A surface made largely of aliphatic and aromatic side chains poses a problem of fit: a binder has to shield it from water with groups of complementary shape while accommodating the charges nearby. The site studied here, on thioredoxin-like protein 4B from Mesangiospermae, was such a surface, formed from strands, a helix and adjoining loops. All structures and binding outcomes described below were computed, and none was measured.

Target sequence: MSYTEETLTEKREVNSIIRDTLDKVLVLRFGRSSDPVCLQLDDILAKSARDVSKFARVALADIDSEDVQVYVKYFDITLIPSTIFFFNAHHMKMDSGYV

Starting design, an 87-residue minibinder: MSDFDVREFEEELRRMPPGSEKAEALKNTMLFLLMPARFLERIIEDDEIDPRVRRKARELAEEIKESVADLYEEFMEEQARARRRRR

The predicted pose of the binder on its target:
């Protein structure tokens, strides 16, 4: 089984994953694959994918993409990594250190 | 088993000293799962959110907490095994 490790660079990709992820939590991580903290999170997710994928979908939004910057401004993302959680059209920023 | 306080449990896990590689992987999996659980609890508690959505959030949060409880049992077994090796 695989979970989503796809890096999102286009607005339509982000819109689609938010719309299409139903009855699981979408964890949208804003950051860069080259960032050491992002790499730590990505490593944890890779090692825990079997247990996590039952309940959550994780996607990586690349903040260096112009399209993604629309969401960076909308969610007022000032630090990386930052995570936004979605569940059935409801969202919340959960920036508390570990994820 | 799945009736634990998410915030309290997270704090307890974070205070635990490093164990074996397997124990640390189990701990990290539990710590990650607690974040979507905390998020879902915020959805459940918001009276302005559609009751149908809040019900679905409650169901998923309970499933997550059950999975965390199972992982915790495995984690404690690993910790016990490590203690036996040090004897």
């Amino acid at each position: 089984m695989s979970y989503t490790e796809e890096t999102l660079t286009e607005k339509r990709e982000v819109n689609s994953i938010i719309r299409d992820t139903l009855d699981k939590v979408l964890v949208l991580r804003f950051g860069r694959s080259s960032d050491p903290v992002c790499l730590q999170l990505d490593d944890i997710l890779a090692k825990s994918a079997r247990d996590v994928s039952k309940f959550a979908r994780v996607a990586l939004a690349d903040i260096d993409s112009e399209d993604v910057q629309v969401y960076v401004k909308y969610f007022d993302i000032t630090l990386i990594p930052s995570t936004i959680f979605f569940f059935n059209a409801h969202h919340m920023k959960m920036d508390s250190g570990y994820v | 088993m799945s009736d634990f306080d998410v915030r309290e449990f997270e704090e307890e896990l974070r205070r635990m000293p490093p164990g074996s590689e397997k124990a640390e992987a189990l701990k990290n999996t539990m710590l990650f799962l607690l974040m979507p659980a905390r998020f879902l609890e915020r959805i459940i508690e918001d009276d302005e959110i559609d009751p149908r959505v809040r019900r679905k959030a409650r169901e998923l949060a309970e499933e997550i907490k059950e999975s965390v409880a199972d992982l915790y049992e495995e984690f404690m077994e690993e910790q016990a095994r490590a203690r036996r090796r040090r004897r």

The binder met the target mainly through its second and third helices. Each candidate was made from the incumbent, the best design up to that point, and compared with it.

The first candidate, F39H, was predicted to diminish binding sharply. In the binder's second helix, Phe39 had lain against target Val25, Phe85, Phe86, Phe87, His91 and Met92. Histidine formed hydrogen bonds to the backbone of Phe85 and His90 but lost Val25 and Phe87. Those bonds probably could not repay the burial of a polar ring.

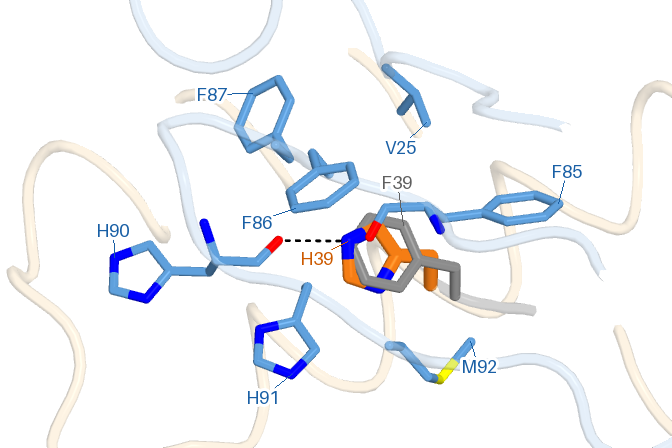
F39H near target Val25, Phe85, Phe87 and His90, with the old side chain in gray, the new one in orange and target residues in blue. Here and below, any dashes link polar atoms that lie close in one sampled model; the text counts only contacts that most of the models share.

With L40Y, one residue along, predicted affinity decreased steeply. Tyrosine retained the leucine's contacts with target Val25 and Phe87 and hydrogen-bonded to the backbone of Val25 and Phe55. However, binder Lys56 lost its salt bridge to target Asp23, and binder Ala57 left Phe87, suggesting that the larger ring displaced the third helix.

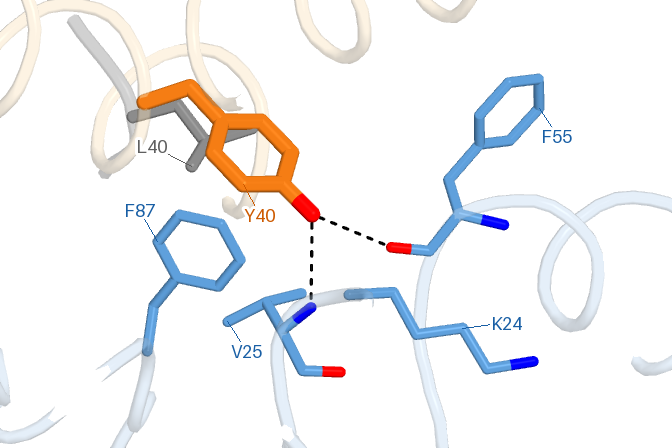
L40Y beside target Lys24, Val25, Phe55 and Phe87.

L33I left computed binding about the same. Isoleucine touched target Val52 and Phe55 from the second helix just as leucine had, consistent with their shared size and nonpolar character.

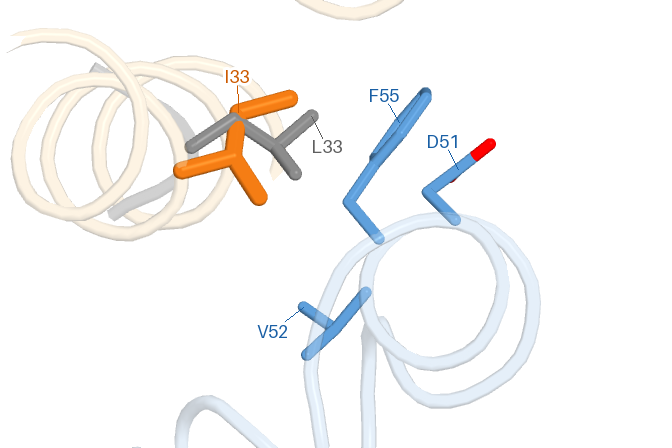
L33I with target Asp51, Val52 and Phe55.

At the same position, L33D gave a far poorer predicted binder. Aspartate kept Val52, lost Phe55 and brought its negative charge close to target Asp51. Repulsion and the loss of hydrophobic contact probably both contributed.

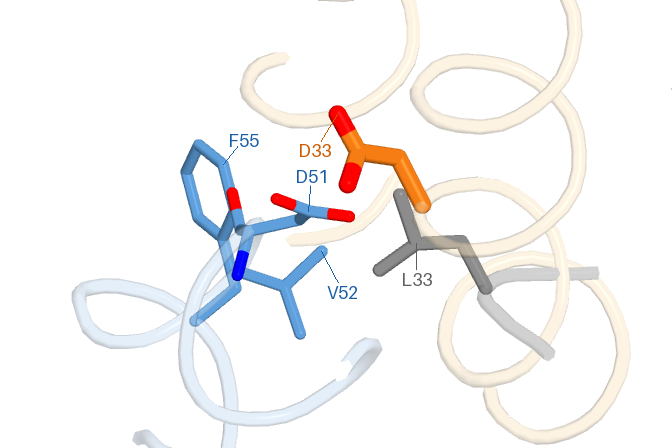
L33D near target Asp51, Val52 and Phe55.

Predicted affinity was essentially unchanged by F39V. Of the phenylalanine's target partners, valine reached only Phe85 and Met92. Its advantage over histidine implied that nonpolar character mattered more here than an aromatic ring or the breadth of contact.

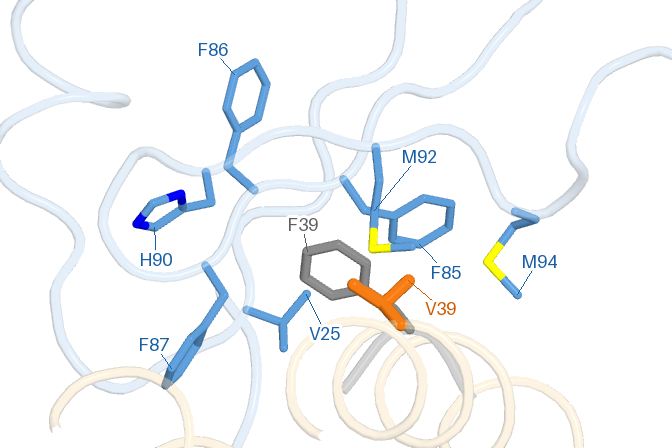
F39V among target Val25, Phe85, Phe87 and Met92.

F39E sent computed binding far down. The complex could not be modelled reliably, so no new contacts could be assigned, but a carboxylate would be costly to bury in the hydrophobic surroundings of Phe39.

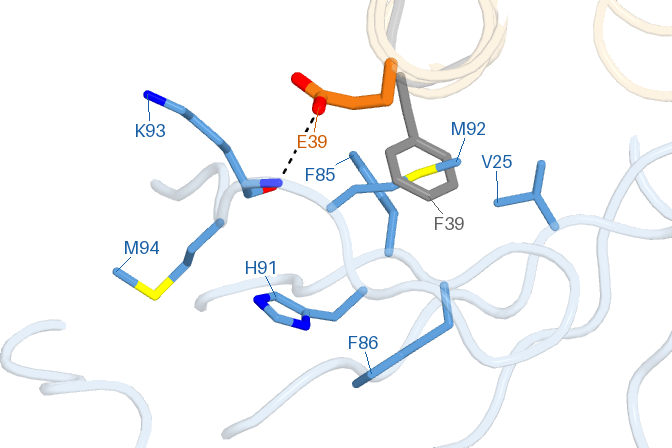
F39E with target Val25, Phe85, His91 and Met92.

N28W made little difference to predicted affinity. Asn28, earlier in the second helix, had rested on target Ile44, and tryptophan reached Tyr98 as well. Small losses elsewhere, including the contact of binder Pro36 with target Phe85, may have offset the addition.

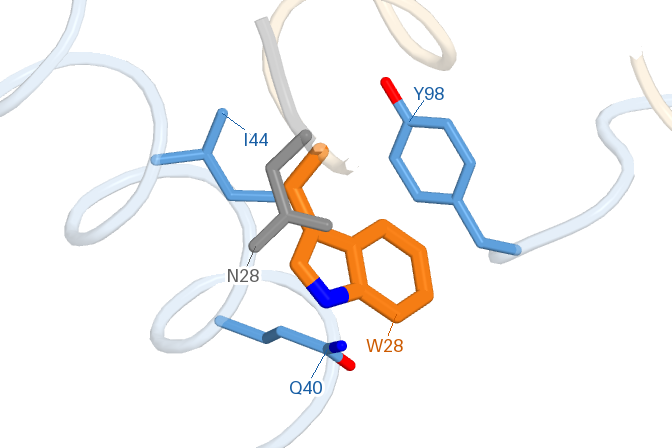
N28W beside target Gln40, Ile44 and Tyr98.

For L40P, predicted affinity was much lower, and no dependable arrangement of the complex emerged. Proline lacks the amide hydrogen needed for helical hydrogen bonding, so it may have distorted the second helix as well as removing the leucine that covered target Val25 and Phe87.

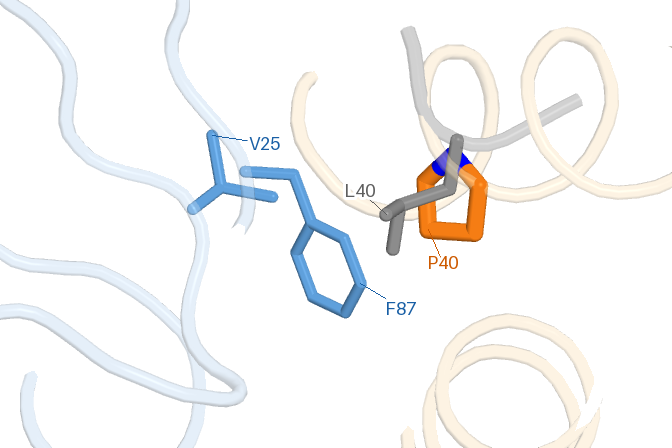
L40P near target Val25 and Phe87.

The mutation L33F was predicted to diminish binding greatly. Phenylalanine preserved the contacts with target Val52 and Phe55 and extended to Asp51, which lost its contact with binder Thr29. Since isoleucine was tolerated, the ring was probably too bulky for this space.

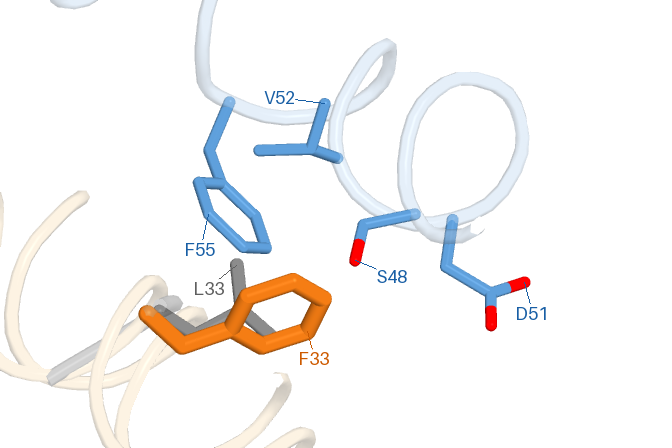
L33F with target Ser48, Asp51, Val52 and Phe55.

Computed binding also went down substantially with S67L, in the third helix. Serine had touched target Phe55, whereas leucine touched both Phe55 and Asp51. Binder Thr29 lost Asp51, and binder Phe32 exchanged target Val52 for Val27, hinting that the added bulk shifted the neighbouring helix.

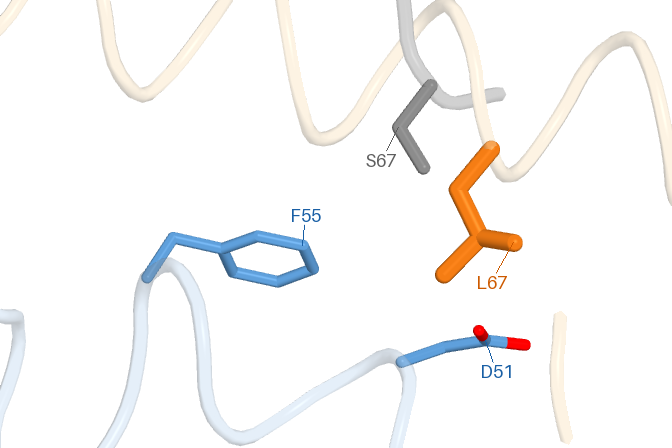
S67L beside target Asp51 and Phe55.

L40F was a much poorer predicted binder than the incumbent. The ring still met target Val25 and Phe87, but binder Pro36 lost Val25 and the salt bridge from binder Lys56 to target Asp23 again disappeared. Because phenylalanine and tyrosine fared alike, aromatic bulk was a likelier cause than the tyrosine hydroxyl.

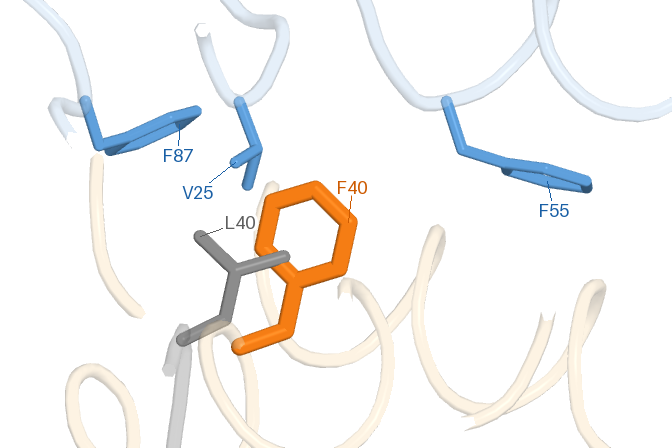
L40F with target Val25, Phe55 and Phe87.

After E63M, predicted affinity held roughly steady. Methionine lay against target Phe55 from the third helix, as glutamate had. The Lys56 salt bridge was lost here too, so its absence alone was unlikely to explain the results at position 40.

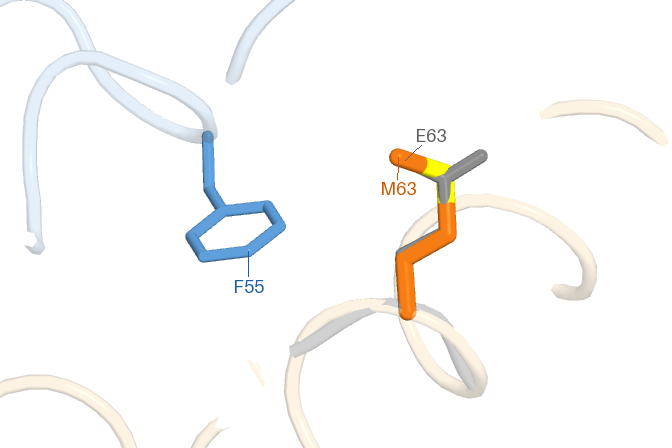
E63M beside target Phe55.

R42L was predicted to boost binding and became the incumbent. Both arginine and leucine contacted target Met92 from the second helix, while binder Pro36 and Val53 lost their respective contacts with target Phe85 and Asn88. The contacts did not explain the gain, although an uncharged, hydrophobic side chain is a plausible partner for methionine.

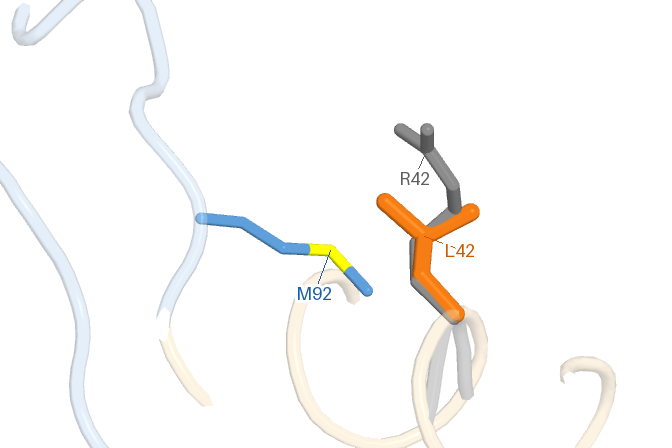
R42L beside target Met92.

Predicted affinity increased when P36I was added, and the new incumbent carried both mutations. Proline had touched only target Val25, whereas isoleucine spanned Val25 and Phe85. Binder Met35 also gained target Met94, and binder Val53 recovered Asn88. Fuller hydrophobic coverage and the removal of a proline from within the second helix could each have helped.

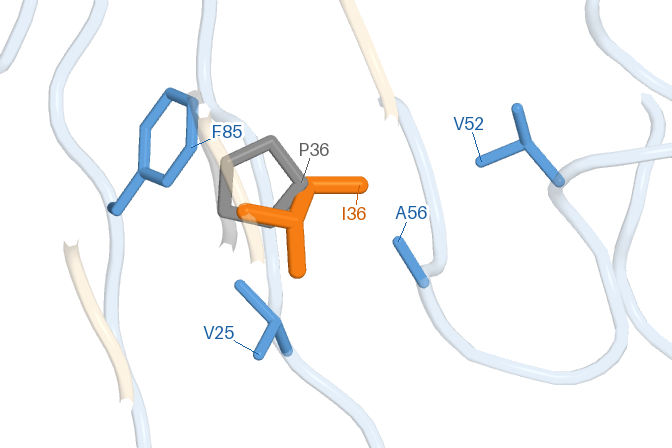
P36I among target Val25, Val52, Ala56 and Phe85.

Against this incumbent, M35Q had no appreciable effect on computed binding. Methionine had contacted target Phe85 and Met94. Glutamine kept Phe85 and replaced the Met94 contact with a hydrogen bond to the backbone of target Asp95, apparently an even exchange.

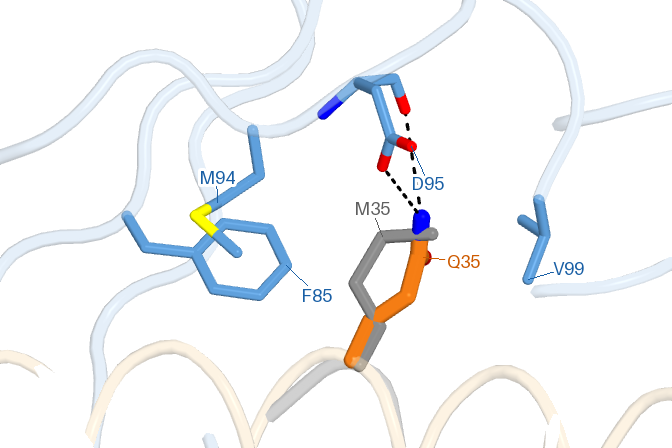
M35Q with target Phe85, Met94, Asp95 and Val99.

I64T yielded a comparable predicted binder. Threonine maintained the isoleucine's contact with target Phe55, while binder Ile36 traded target Phe85 for Ala56. This third-helix position appeared to accept a smaller, more polar branched residue.

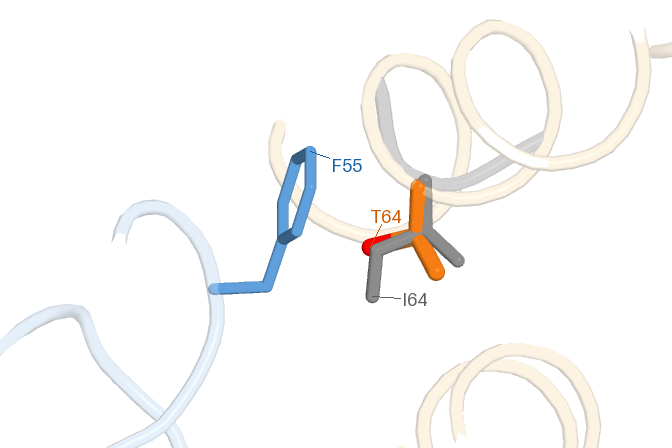
I64T beside target Phe55.

The charge reversal K22E left predicted affinity about where it was. Neither lysine nor glutamate at this second-helix position made a persistent contact with the target, which probably accounted for the indifference.

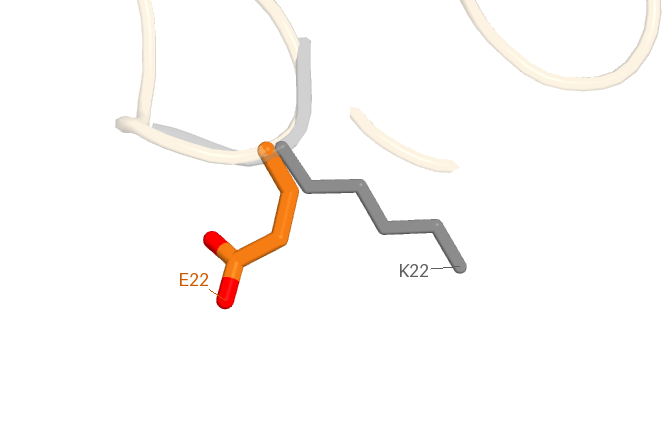
K22E on the binder, with no target residue close enough to be drawn.

The best design overall was therefore R42L + P36I, with a confidently modelled interface and a predicted affinity far higher than that of the starting design.

Final design: MSDFDVREFEEELRRMPPGSEKAEALKNTMLFLLMIARFLELIIEDDEIDPRVRRKARELAEEIKESVADLYEEFMEEQARARRRRR

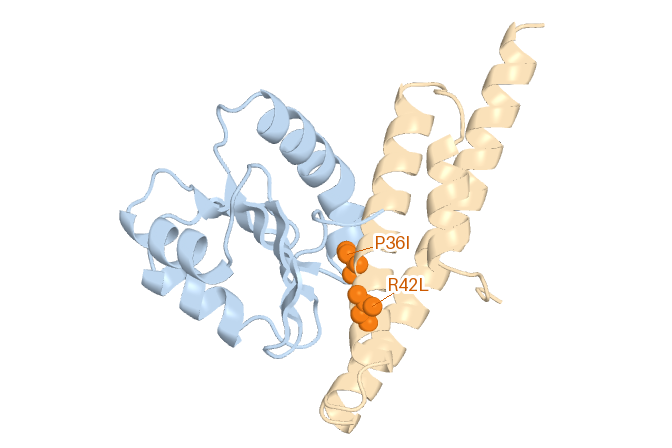
The final complex, with the target in pale blue, the binder in pale orange and the side chains that differ from the start as orange spheres.

Taken together, the predictions favored a well-fitted hydrophobic face on the binder's second helix. Position 33 called for leucine or isoleucine against target Val52 and Phe55, and position 36 did better with isoleucine against Val25 and Phe85. Position 39 accepted phenylalanine or valine near target Phe85 and Met92. Leucine was preferred both at position 40, over Val25 and Phe87, and at position 42, beside Met92. Binder Phe32 and the third-helix residues facing target Phe87 also contributed contacts, but were not varied. Around target Phe55, binder positions 63 and 64 tolerated changes in polarity, while position 67 favored the small serine over leucine.

The predictions weighed against polar or charged residues at binder position 39, a negative charge at position 33 next to target Asp51, aromatic rings at 33 or 40, and proline at 36 or 40. Added hydrogen bonds or contacts did not by themselves raise predicted affinity, and the size and polarity of each side chain appeared to matter more.